Substitutions in a minibinder against the thiamine biosynthesis protein ThiS

The starting design was a helical minibinder of 91 residues, set against ThiS from Burkholderiales. Every structure and binding outcome described here was computed, not measured.

Target sequence: MSTHIQIFLDDQALSLPAPLSLADLLQAHQRAPESVATALNGMFVAREARAQTQLAHGDAVLLFKAIVGG

Starting design: SRRRMRELIMLIRFLLNMVEKEGGVTRKTVLETGRQYARKMFGARAAIELMEIVRELLKDVPFGDSEKAAEEIREALEELEELDEEEEEED

Backbone model:
Amino acid sequence: MSTHIQIFLDDQALSLPAPLSLADLLQAHQRAPESVATALNGMFVAREARAQTQLAHGDAVLLFKAIVGG
Amino acid sequence: SRRRMRELIMLIRFLLNMVEKEGGVTRKTVLETGRQYARKMFGARAAIELMEIVRELLKDVPFGDSEKAAEEIREALEELEELDEEEEEED
Repeated sequence: MSTHIQIFLDDQALSLPAPLSLADLLQAHQRAPESVATALNGMFVAREARAQTQLAHGDAVLLFKAIVGG
Repeated sequence: SRRRMRELIMLIRFLLNMVEKEGGVTRKTVLETGRQYARKMFGARAAIELMEIVRELLKDVPFGDSEKAAEEIREALEELEELDEEEEEED
């Protein structure tokens, strides 16, 4: 069961079972979706796109404290 | 072609996308998120240098009006991209 991918969450290397979306990663790390902004390989990923954004081996995810207007 | 210029372009593109898609972000939030991005992507020294430039580039951006702010940030990005292309041609 059993394919694992290695990704980087900020400065931590993690080995996690695939398939894995960005939304799954945030849920597994107990991050409220509204509390963070995210980048995948240097590119902004909107909250609404996270569930459709699949992570691959070697991906780098950055988290930032986000303040949502409105 | 300078590595710092390309890092600045990446940083400004990230901030533009954030302003466009999150809406209603304050100047303080944009600058703090930019600092976090630059530090994590390029390291602390680069973050210091890049954020001095970003603060100056965005100092007159009207973050209270998200559409106008996005337009002004996009114009700055386009100018940076043109400068980067010119340096490539000179090399």

The binder met the target with two helices. On helix 1, F14 lay against target A39, F44 and F64, while N17, M18, K21 and E22 gathered around target F44. On helix 2, T33, Q36, Y37 and K40 surrounded target F64, M41 rested on target G42 and L62, and T29 reached target I67. Binder Y37 and K40 also made polar contacts. Each variant was built on the best design so far, called the parent, and compared with it.

1. Variant F14→L + N17→I + E22→Y + G23→H had far lower predicted affinity than the parent. Three of the replaced residues had touched target F44, whereas G23, in the following loop, had no steady contact. The variant could not be placed reliably on the target, and no single substitution could be blamed.

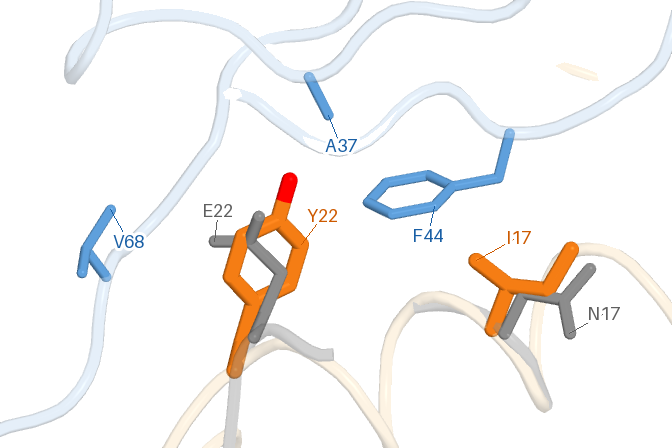
Binder E22→Y and N17→I laid onto the parent's pose near target A37, F44 and V68, with old side chains gray, new ones orange and target residues blue. Here and below, any dashes link polar atoms that lie close in one sampled model; the text counts only contacts that most of the models share.

2. Judged against the parent, the modelled hold of F14→E + K21→E + T29→E + Y37→F was much looser, with no dependable pose. Three carboxylates replaced residues that had lain on hydrophobic target side chains, and position 37 lost the hydroxyl that could bond to the backbone of target G42. Either kind of change may have been costly.

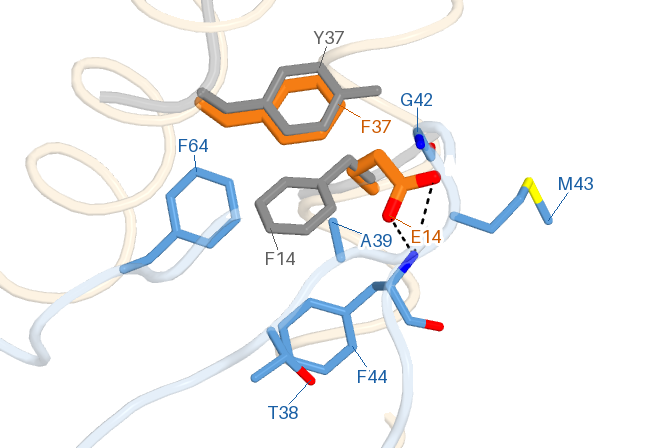
Binder F14→E and Y37→F with target T38, A39, G42, M43, F44 and F64.

3. Applied to the parent, E22→R was predicted to disfavor binding. The glutamate, at the end of helix 1, had leaned on target F44, and the arginine variant had no well-defined placement. That one contact did not explain the loss, though reversing the charge may have mattered.

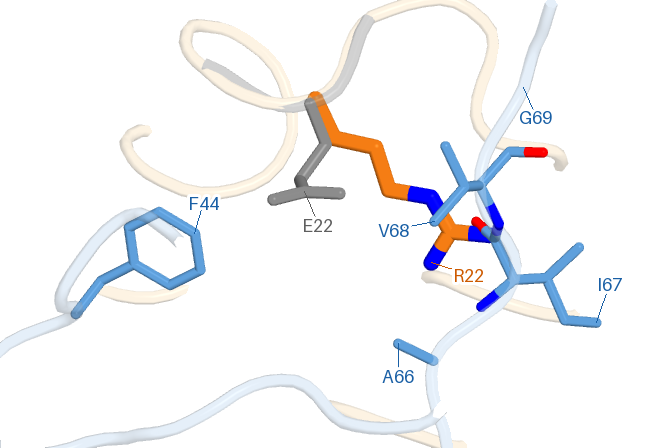
Binder E22→R laid onto the parent's pose beside target F44 and A66 to G69.

4. Following K40→N, the binder was expected to bind far less tightly. The lysine had stretched across target L62 and F64, formed a salt bridge with target D10 and hydrogen-bonded to the backbone of target L63. Asparagine is short and neutral, so it probably could not replace those interactions, and no convincing pose emerged.

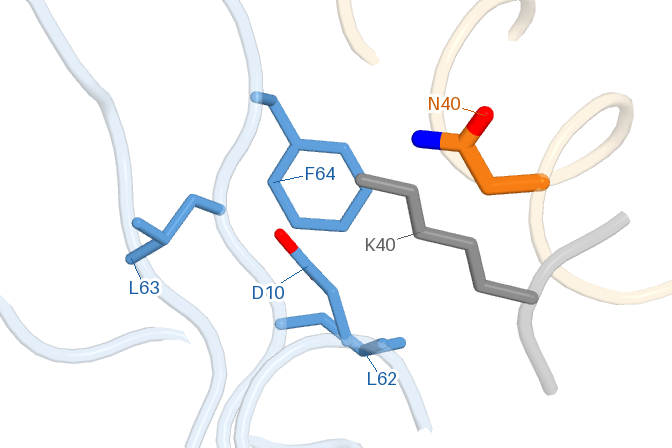
Binder K40→N with target D10, L62, L63 and F64.

5. Variant Y37→Q came out with much lower computed affinity and an uncertain pose. The tyrosine had covered target G42 and F64 while hydrogen-bonding to the G42 backbone. Glutamine can donate a hydrogen bond too, but presumably lacked the reach and the flat ring needed to do both jobs.

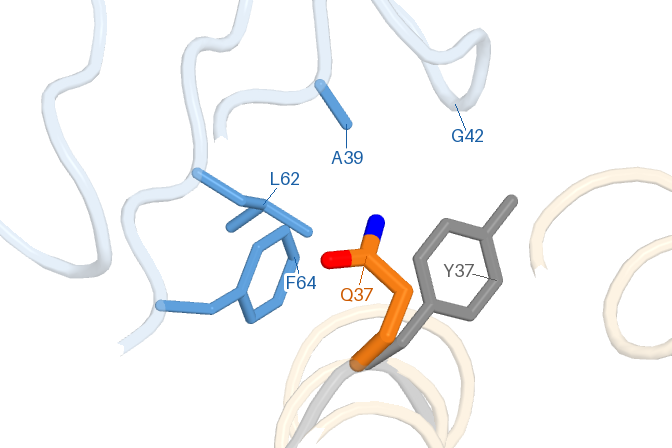
Binder Y37→Q laid onto the parent's pose among target A39, G42, L62 and F64.

6. With F14→T + K21→T + Q36→H + M41→S, the predicted hold was far looser. All four positions had touched the target, and three received small hydroxyl-bearing residues. Stripping so much nonpolar surface from target F44, F64 and L62 could explain why the variant found no settled position, but the effects could not be separated.

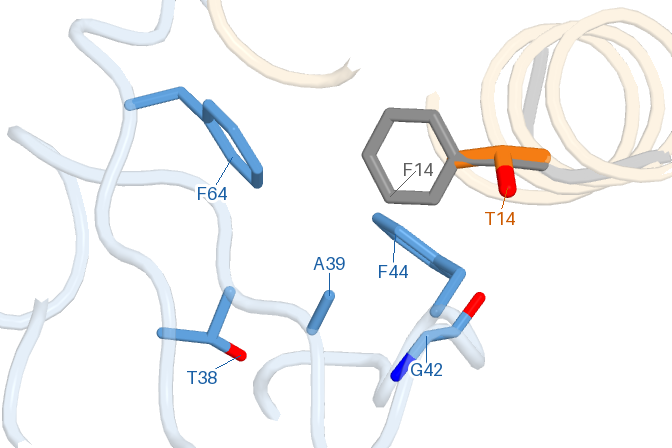
Binder F14→T laid onto the parent's pose near target T38, A39, G42, F44 and F64.

7. K21→M was predicted to leave binding about unchanged and was not kept. Methionine preserved the contact with target F44 and also reached target A46. This suggested that the lysine contributed mostly through its aliphatic stem, with its charge dispensable.

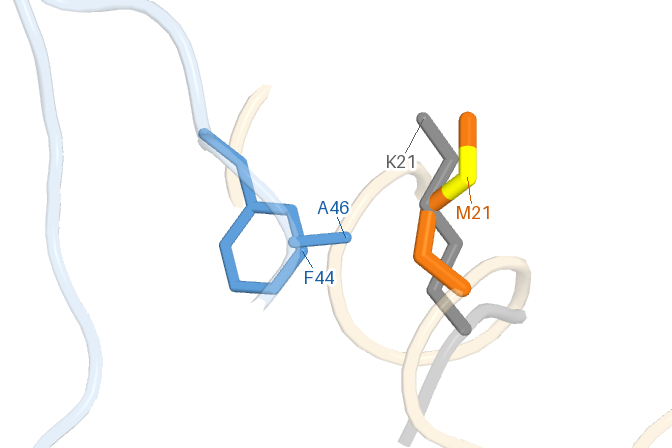
Binder K21→M beside target F44 and A46.

8. After N17→G, the binder was expected to bind much more tightly, and this variant became the parent. The asparagine had pressed on target F44; glycine only grazed it, and binder K21 now reached target A46. Glycine usually costs helix stability, so the gain suggested that removing a polar side chain beside the ring let helix 1 seat better. The new A46 contact was unlikely to be the whole reason, since K21→M had made one without benefit.

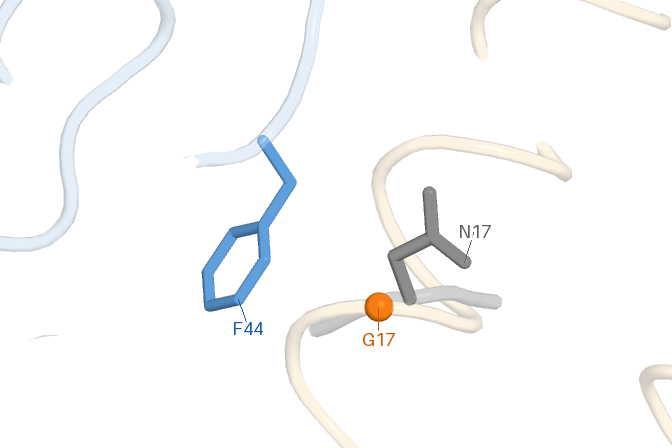
Binder N17→G beside target F44.

9. Variant K40→E had lower predicted affinity than the new parent. Glutamate still touched target L62, but lost the salt bridge to target D10, the hydrogen bond to the L63 backbone and the contact with F64. Together with the asparagine result, this pointed to a need for a long, positively charged side chain here.

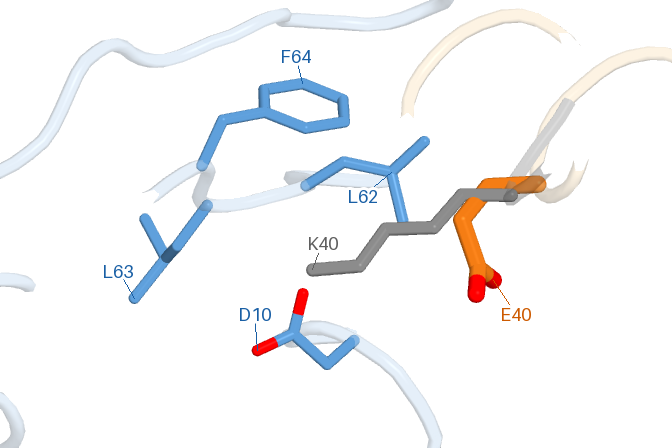
Binder K40→E with target D10, L62, L63 and F64.

10. Relative to the parent, the modelled hold of E22→D was firmer, and the substitution was carried forward. In the parent, E22 had touched target F44 and formed a salt bridge with target R47. Aspartate stayed on F44, lay against R47 and made hydrogen bonds with it involving the backbones of both residues, while binder F14 gained target T38. The shorter acid apparently traded the salt bridge for a closer fit. The nearby target arginine also offered a reason for the earlier E22→R result.

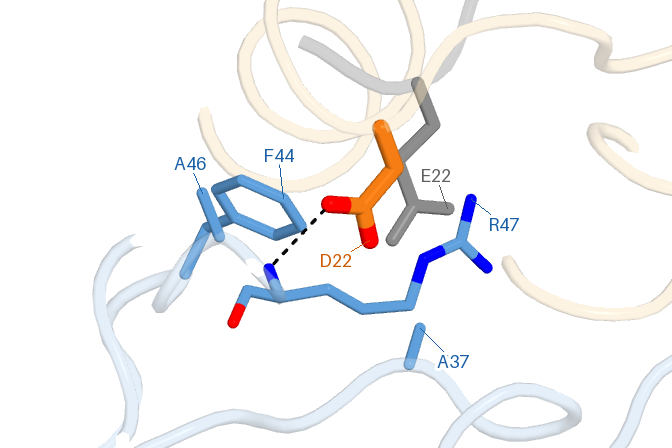
Binder E22→D with target A37, F44, A46 and R47.

11. M18→L was neutral for binding in the predictions, so methionine stayed. Leucine sat on target F44 as methionine had, although binder F14 lost touch with target T38. Either hydrophobic side chain seemed adequate.

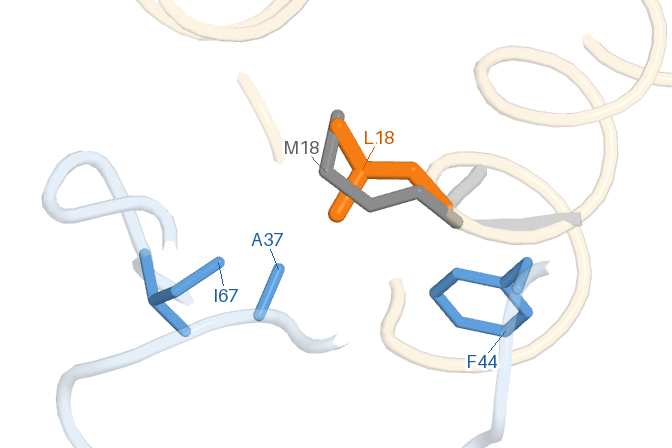
Binder M18→L with target A37, F44 and I67.

12. Following F14→Y + K28→R + Q36→N + M41→P, the binder was expected to bind far more weakly and could not be positioned with confidence. In this parent, K28 had touched target I67 and Q36 had bonded to the backbone of target K65. Proline may have distorted helix 2, and a hydroxyl may have suited the largely nonpolar site of binder F14 poorly, but neither was tested alone.

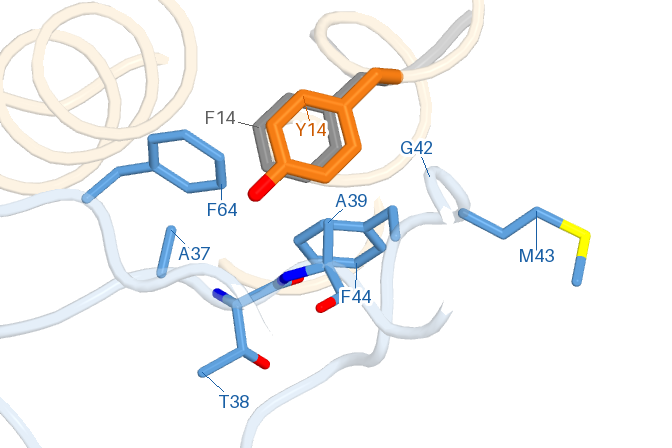
Binder F14→Y laid onto the parent's pose near target A37 to A39, G42 to F44, and F64.

13. Variant D22→L showed a large drop in predicted affinity. Leucine kept target F44 but lost every interaction with target R47. Binder F14, T33 and M41 also lost target T38, F64 and G42 respectively, while binder R13 picked up target M43. The aspartate's polar contacts thus seemed to help seat both helices.

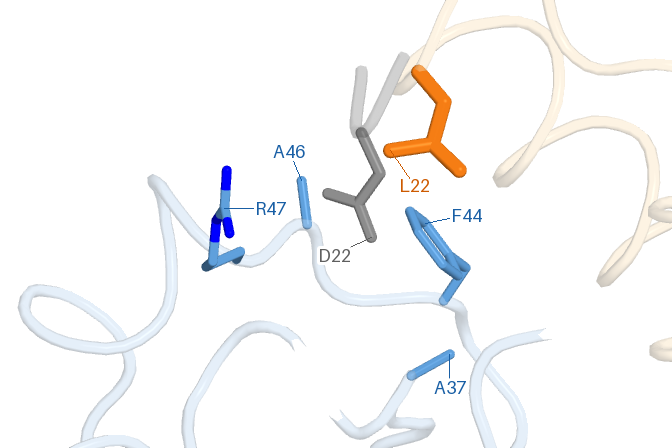
Binder D22→L with target A37, F44, A46 and R47.

14. Against the parent, M18→L + D22→P + K40→I + M41→Y had a much looser computed hold and no reliable pose. M18→L had been tolerated alone, so suspicion fell on losing the polar links to target R47 and D10 together. The bulkier tyrosine near target G42 and L62 may have added to the cost.

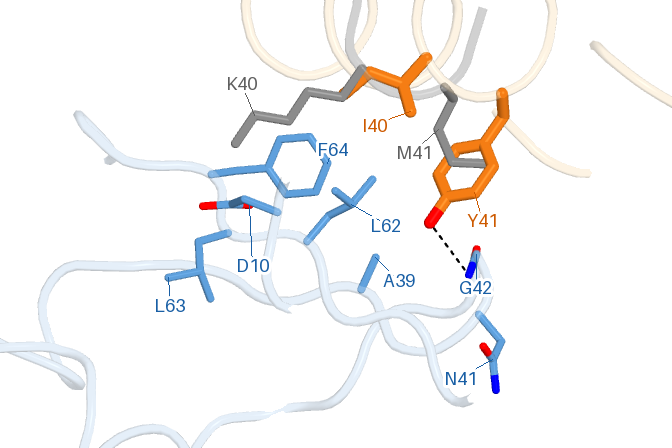
Binder M41→Y and K40→I with target D10, A39, N41, G42 and L62 to F64.

15. Introduced together, F14→S + M18→L + E32→K + Y37→S were predicted to disfavor binding strongly, leaving the pose unresolved. Serines replaced both aromatic rings that had rested on target F64, a plausible cause given the Y37→Q result. The effect of reversing the charge of E32, which had touched target I67, could not be singled out.

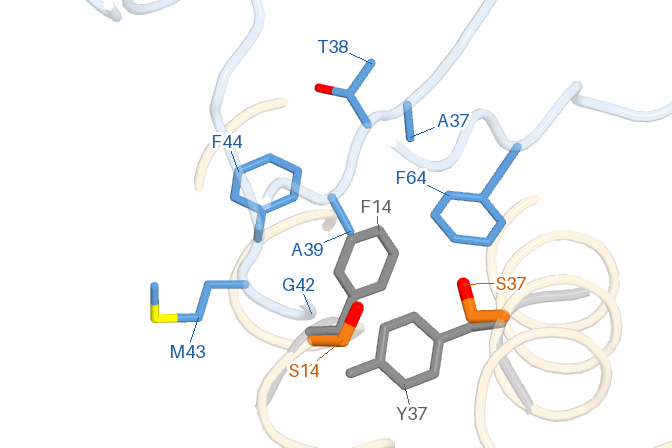
Binder F14→S and Y37→S laid onto the parent's pose near target A37 to A39, G42 to F44, and F64.

16. With T33→V + Q36→E + L83→E + E85→A, the binder was expected to bind more tightly, and all four were kept. V33 and E36 both stayed on target F64, though position 36 lost its hydrogen bond to the target K65 backbone. Binder M18 gained target A37, and binder E32 lost target I67. Positions 83 and 85, on helix 4, had no steady target contact before or after. Swapping threonine's hydroxyl for a methyl could suit the F64 ring, but no substitution was isolated.

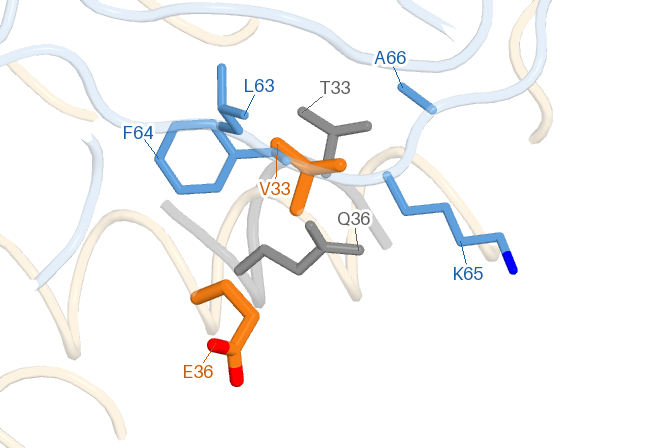
Binder Q36→E and T33→V beside target L63, F64, K65 and A66.

The best design overall carried N17→G + E22→D + T33→V + Q36→E + L83→E + E85→A and was predicted to bind far better than the start. In its confidently modelled interface, D22 formed both a salt bridge and a backbone hydrogen bond with target R47, and binder G24 paired backbone to backbone with target G69.

Final design: SRRRMRELIMLIRFLLGMVEKDGGVTRKTVLEVGREYARKMFGARAAIELMEIVRELLKDVPFGDSEKAAEEIREALEELEEEDAEEEEED

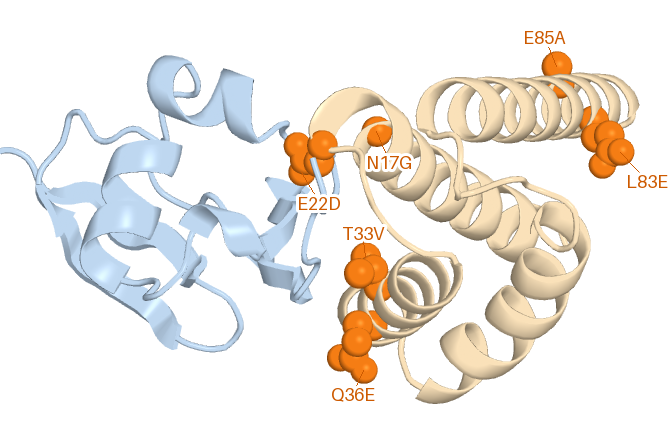
The whole final complex, with the target pale blue, the binder pale orange and side chains that differ from the start as orange spheres.

For this target, the predictions favored nonpolar cover over its F44 and F64, flanked by polar anchors. On the binder, that meant tyrosine at 37 for target G42 and F64, lysine at 40 for target D10, and an acid at 22, preferably aspartate, for target R47. Position 17 did much better with glycine than asparagine, while 18 accepted methionine or leucine and 21 lysine or methionine. F14 and M41 appeared worth keeping, and V33 and E36 belonged to a favorable combination, although none was tested alone. The predictions argued against arginine or leucine at 22, a short or acidic residue at 40, and removing the ring at 37.